# Reading the interface of a minibinder for a Holliday junction resolvase

The target is a Holliday junction resolvase from Thermaceae, an enzyme that cuts four-way DNA junctions. The binding site spans several largely hydrophobic strands and the helices and loops around them.

Target sequence, possibly one domain of the protein: MKGKAPKRKGSRVEREVLALLREAGLEARRVPLSGSAPGYPGDLEVDIPGLGKVLVEVKARKRVALEAWLEGRGLLVLKPDRRPPLAVLPLQALLQLVQAGKEEA

Starting binder, 91 residues: MSPEEEVEFKLREGEVYAVPYDFKKLNSPRSQEILREMSRVLREMIEEAGATLSVIEDSKGELAAVIRPPNSKEADELAQKFYEVAKKLVQ

Here is the predicted structure of the unmutated complex.
């Protein structure tokens, strides 16, 4: 039974995102597991001034070719007909945006 | 539908509006003012309209934030406002 610790998928990316949030001066943490089975992807929780607690889902190693669309583009707004828009931006751009809003407080 | 699946679906549909700017050049007082305005709209999207935030890693290992408003007219208007404010960064 014991002899193999499960490796959480996405834990490297979660740690990287968590570190970036903290470097930006935000209080951020991993969402605690409630005794769940191994391999459960963790979510992050971040306290953003003016927004309160924001749940952040982290996903790694996707086939989506966002890099071709985001190079030279700082924001993509995806607005299919009859569906809500979706905004995609580099994480660093989001952090700069959050920092700018923090200075207003 | 997961955030990365939703992004992939919408990219295939081809309804993409882009704001091309260099995030490494957002240090001027003007760009900072625009970022503060974008931050206010983002706050409304999350707190008032219920938008969610996800971070995904693309195929090159770059991290992207995905802001997903719920399906409502209010959320559509806020997301459009977010785009319109962001366009000021390239003007």
């Amino acid at each position: 039974m014991k002899g193999k610790a499960p490796k959480r998928k996405g834990s490297r990316v979660e740690r990287e995102v968590l570190a970036l949030l903290r470097e930006a001066g935000l209080e951020a943490r991993r969402v605690p597991l409630s005794g769940s089975a191994p391999g459960y992807p963790g979510d992050l929780e971040v306290d953003i001034p003016g927004l309160g607690k924001v749940l952040v889902e982290v996903k790694a190693r996707k086939r989506v070719a966002l890099e071709a669309w985001l190079e030279g583009r700082g924001l993509l707004v995806l607005k299919p007909d009859r569906r809500p828009p979706l905004a995609v931006l580099p994480l660093q751009a989001l952090l700069q945006l959050v920092q700018a809003g923090k200075e207003e407080a | 539908m997961s955030p990365e699946e939703e992004v992939e679906f919408k990219l295939r549909e081809g309804e993409v509006y882009a704001v091309p700017y260099d995030f490494k050049k957002l240090n001027s007082p003007r760009s900072q003012e625009i970022l503060r305005e974008m931050s206010r709209v983002l706050r409304e999207m999350i707190e008032e309209a219920g938008a969610t935030l996800s971070v995904i890693e693309d195929s090159k290992g770059e991290l992207a934030a995905v802001i997903r408003p719920p399906n409502s007219k209010e959320a559509d208007e806020l997301a459009q406002k977010f785009y319109e404010v962001a366009k000021k960064l390239v003007q």

All structures and changes in binding here are predicted, not measured. Each step mutates the reference, meaning the best binder so far, and is judged against it.

## 1. D58W

Binder D58, in strand 2, touches target L66 and E67 and hydrogen-bonds to the latter's backbone, despite their like charges. The predicted verdict on D58W is worse binding. No reliable pose emerges, but tryptophan may be too bulky for this polar contact. The start remains the reference.

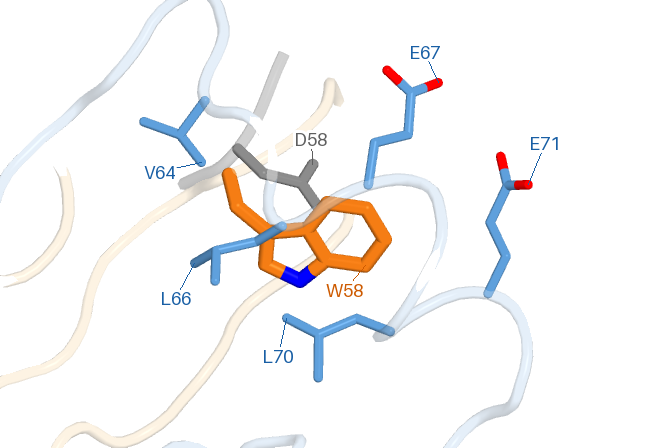
D58W, with the old side chain gray, the new one orange, and target residues including L66 and E67 blue. These views use one predicted model apiece and draw its polar contacts as dashes; a bond that most other predictions lack is treated as absent in the text.

## 2. E8R and A65Y

Binder E8, in helix 1, touches target V64. Binder A65, in strand 3, pairs backbones with target L89 and packs against L89 and L94. The double mutant likely binds far more loosely and is dropped. Its placement is uncertain. Tyrosine may crowd the strand pairing, though neither mutation is tested alone.

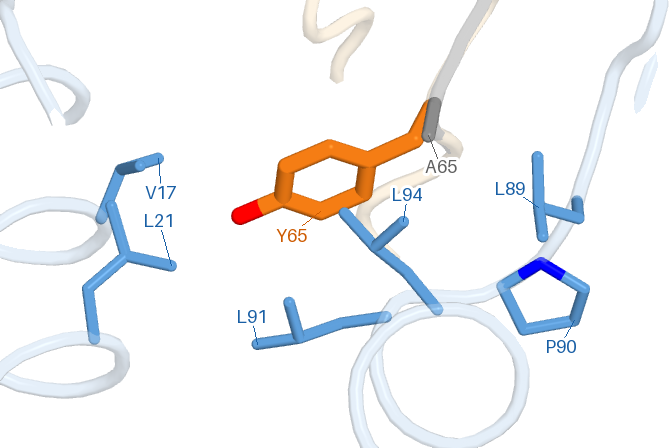
A65Y beside target L89, L91 and L94.

## 3. L26Y and I67W

Binder loop residue L26 only grazes target Q96, while binder I67, in strand 3, meets target A87 through both backbone and side chain. Under these mutations, predicted affinity falls sharply, so the reference stands. There is no trustworthy pose, and this step alone cannot divide the blame.

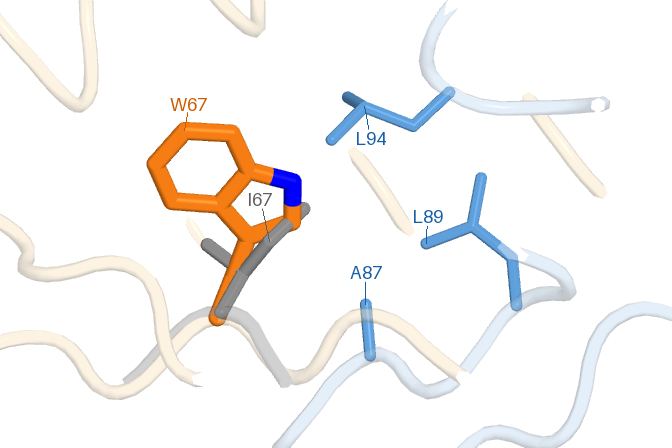
I67W beside target A87, L89 and L94.

## 4. I67W

Now only binder I67, the partner of target A87, changes. I67W greatly weakens predicted binding and is discarded. It is therefore enough to account for a loss like that in step 3. The pose is again unresolved, but the large ring plausibly cannot fit beside the paired strands.

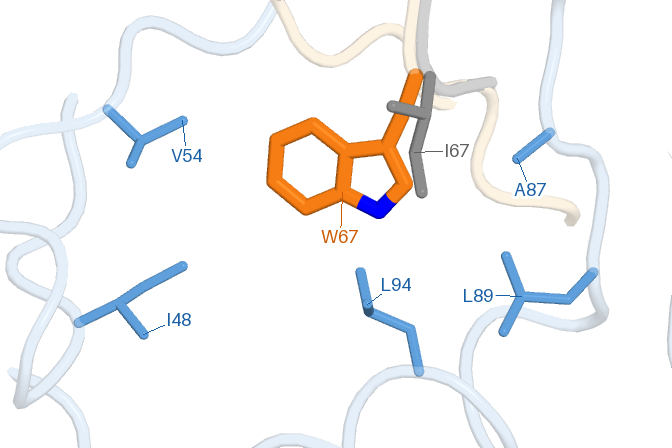
I67W among target I48, V54, A87, L89 and L94.

## 5. F82K

Binder F82, in helix 3, rests on target L75, A87 and L97. Introducing F82K greatly decreases computed affinity, so phenylalanine stays. No dependable complex results. The likely cost is placing a charge in a hydrophobic patch while removing the ring that covers it.

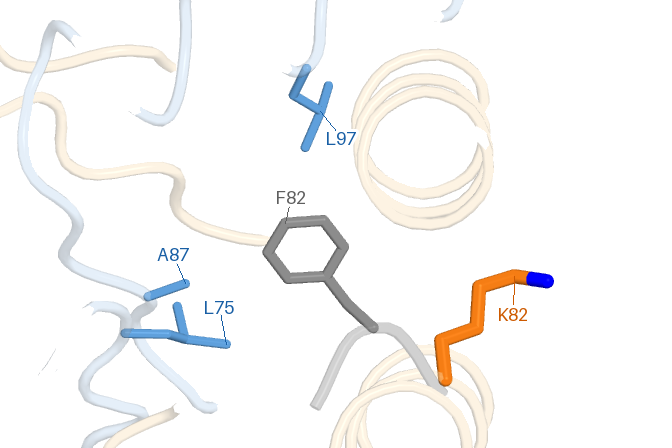
F82K laid onto the earlier design's pose, with target L75, A87 and L97.

## 6. A65V

Binder A65 lies against target L89 and L94. With A65V, modelled association is disfavored, and the reference holds. The geometry is uncertain, but even valine seems too large here, which fits the suspicion about tyrosine in step 2.

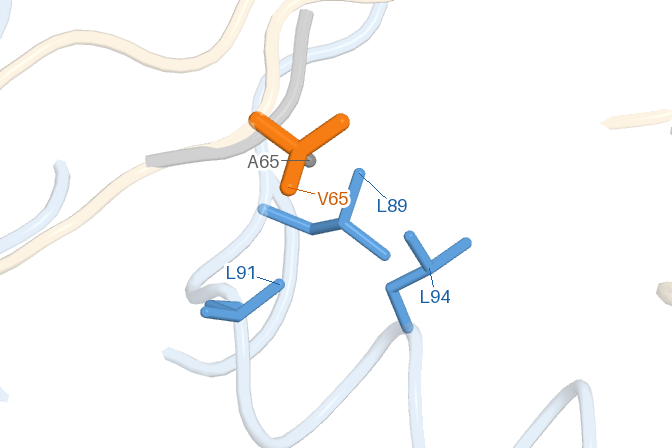
A65V beside target L89, L91 and L94.

## 7. E47L

Binder E47, in helix 2, packs against target L51. The predicted verdict is improved binding, and E47L joins the reference. Leucine keeps the same partner and probably suits that nonpolar neighbor better than a carboxylate does. Elsewhere, binder E57 gains a backbone hydrogen bond with target R61.

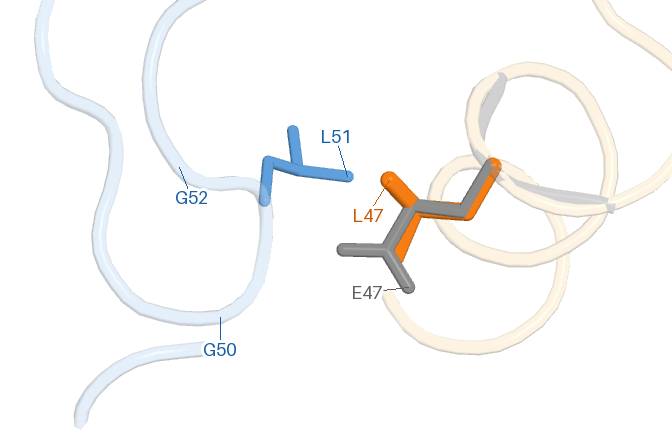
E47L beside target G50, L51 and G52.

## 8. A18P and A79L

Binder A18, in strand 1, brushes target R73, L75 and L76, and binder A79, in helix 3, touches target P85. Predicted binding is on par with the reference, so neither mutation is kept. The proline packs against target L76, and the leucine reaches target V77, P85, L86 and A87. Added contacts need not mean a better design.

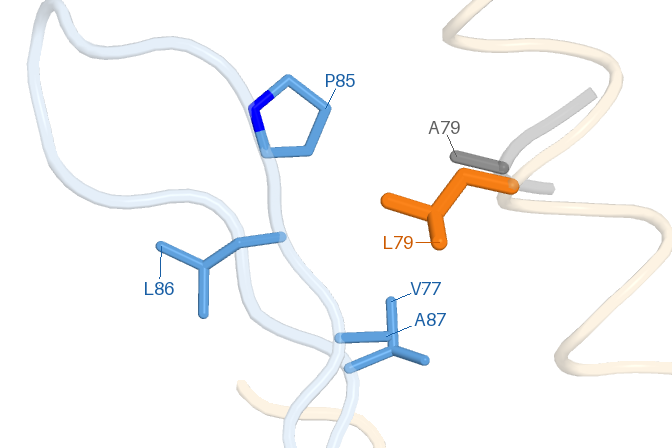
A79L beside target V77, P85, L86 and A87.

## 9. F23Y and P69L

Both positions lie in binder loops. F23 touches target P90, Q92, A93 and Q96, and binder P69 touches target P85. Under this pair, predicted affinity rises, and both mutations are carried forward.

Tyrosine loses the packing against target Q96 but keeps its backbone hydrogen bond there, while leucine still meets target P85. Replacing proline frees a backbone NH, which may help: later models show this leucine pairing backbones with target P85. Neither mutation can be credited alone.

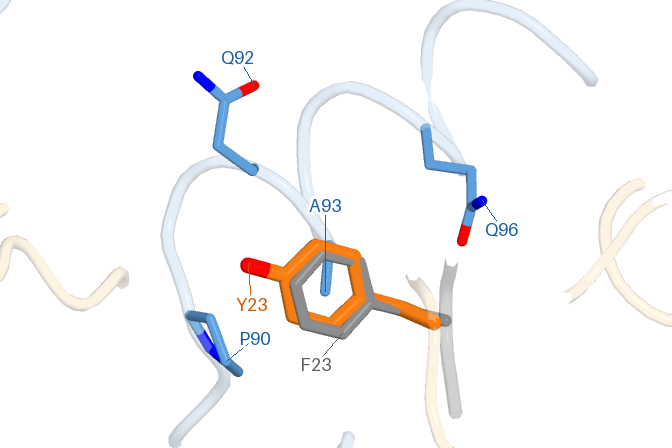
F23Y beside target P90, Q92, A93 and Q96.

## 10. Y17F

Binder Y17, in strand 1, pairs backbones with target V77 and packs against V77 and K79. Y17F leaves predicted binding essentially unchanged and is not adopted. Phenylalanine makes the same contacts, suggesting that the hydroxyl is dispensable.

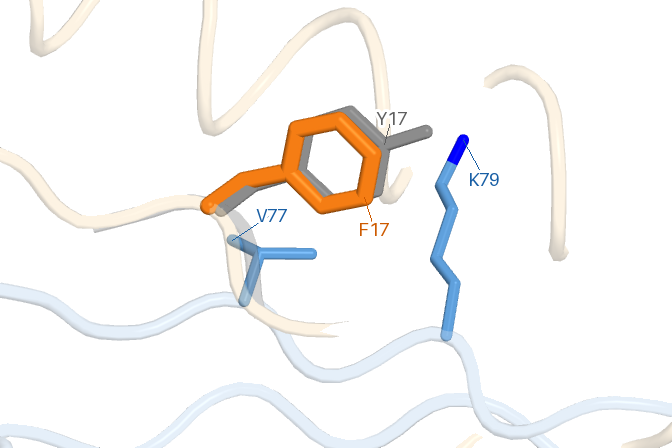
Y17F beside target V77 and K79.

## 11. K10N

Binder K10, in helix 1, touches target L78, P80 and L86 and hydrogen-bonds to the backbone of target P84. Introducing K10N leaves computed affinity about the same, and the reference stays. Asparagine retains only target P80 and L86, so lysine's hydrogen bond appears to offer little net benefit.

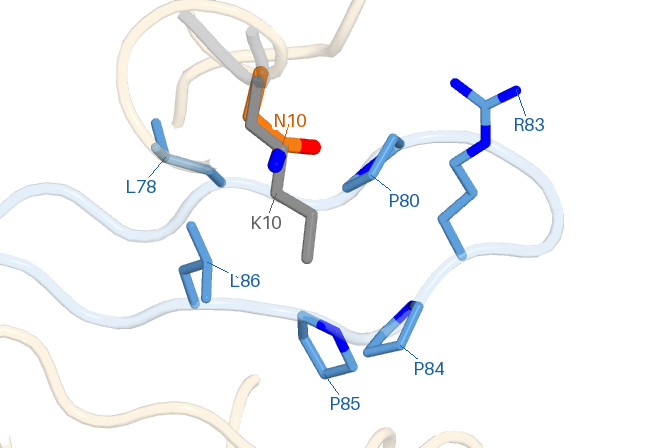
K10N near target L78, P80, P84 and L86.

## 12. K10A

The same binder lysine, lying against target L78, P80 and L86, now becomes alanine. Modelled association is favored, and K10A enters the reference. Alanine packs against target L78 and P80. A methyl group may fit this nonpolar spot without the cost of partly burying a polar group, as lysine and asparagine would.

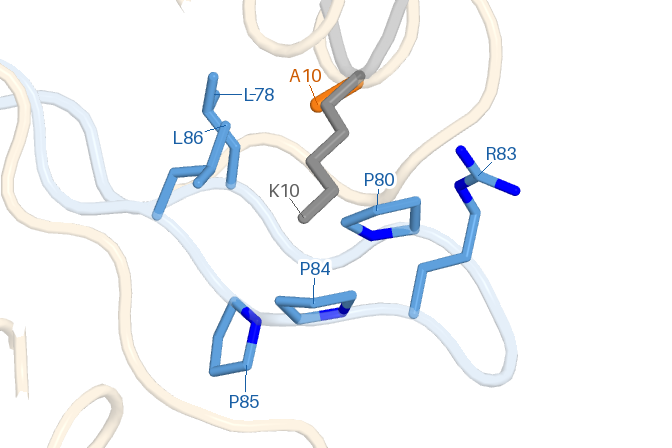
K10A near target L78, P80, P84 and L86.

## 13. L69I

Binder loop residue L69 packs against target P85 and shares a backbone hydrogen bond with it. The predicted verdict on L69I is steady binding, so leucine stays. Isoleucine preserves both interactions, suggesting that side-chain branching matters little here.

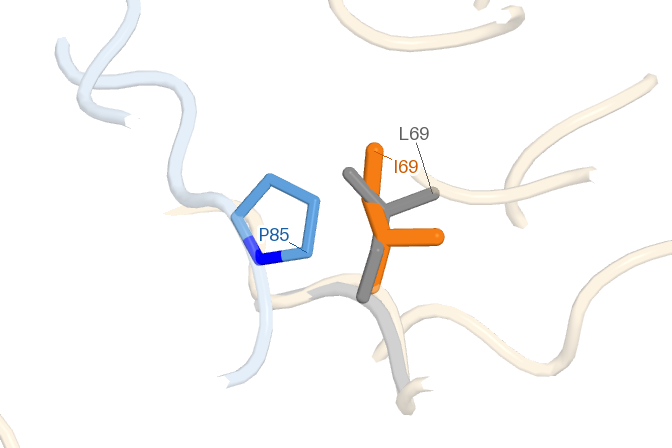
L69I beside target P85.

## 14. E57A

Binder E57, in strand 2, forms salt bridges with target R12 and R63, touches target V13 and pairs backbones with target V64. E57A likely binds on par with the reference and is not kept. Only the backbone bond survives. The salt bridges may barely repay the cost of shedding water from their charges.

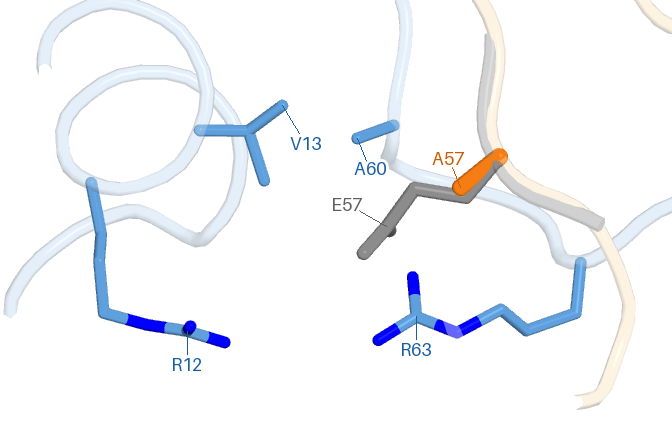
E57A near target R12, V13 and R63.

## 15. S59M

Binder loop residue S59 pairs backbones with target V64 and hydrogen-bonds to target E67. Under S59M, predicted affinity hardly moves, and serine is retained. Methionine keeps the pairing and spreads over target R63, V64, A65 and E67. The contacts do not explain why this brings no gain.

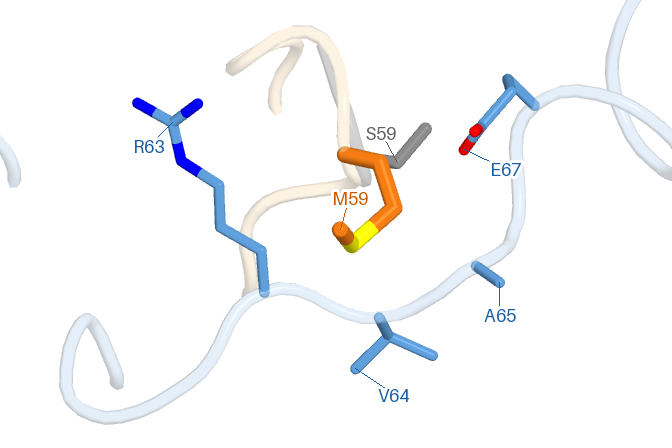
S59M beside target R63, V64, A65 and E67.

## 16. I67P

Binder I67 packs against target A87 and hydrogen-bonds to its backbone. I67P leaves predicted binding about the same and is not adopted. Proline loses the hydrogen bond but keeps the packing. Read alongside step 4, this suggests that excess bulk costs more here than losing that bond.

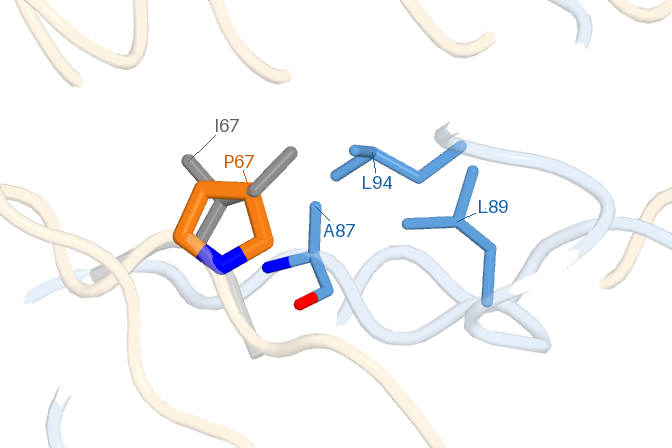
I67P beside target A87, L89 and L94.

## What this target wants from a binder

The best design is the reference from step 12, carrying K10A, F23Y, E47L and P69L. It is predicted to bind far better than the start.

Final sequence: MSPEEEVEFALREGEVYAVPYDYKKLNSPRSQEILREMSRVLREMILEAGATLSVIEDSKGELAAVIRLPNSKEADELAQKFYEVAKKLVQ

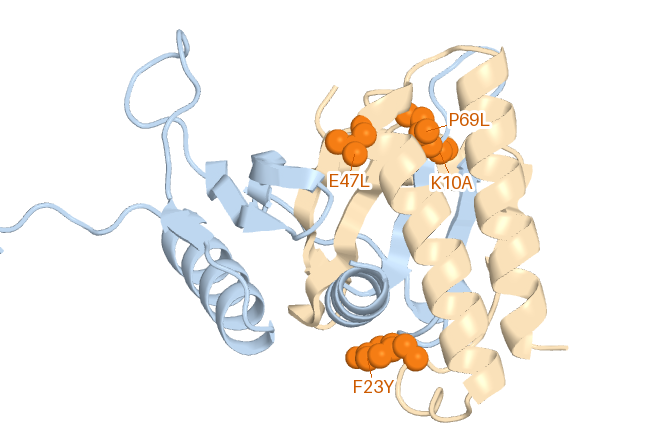
The final complex, with the target pale blue, the binder pale orange, and side chains that differ from the start as orange spheres.

The predictions favor a binder that pairs its strands with the target's and covers the nearby hydrophobic surface. Binder positions 15, 17 and 19 pair with target K79, V77 and L75; binder 53 and 55 with target E57 and K59; and binder 63, 65 and 67 with target L91, L89 and A87.

On that framework, the models prefer small alanines at binder positions 10 and 65, a nonpolar leucine at 47 and a hydrophobic ring at 82. Tyrosine at 23 and leucine at 69 are favored as a pair, with isoleucine serving about as well at 69. Either tyrosine or phenylalanine suits 17, and neither the salt bridges at 57 nor extra packing at 59 appears necessary.

The predictions argue against tryptophan at binder positions 58 and 67, a larger side chain at 65, and lysine in the hydrophobic patch at 82.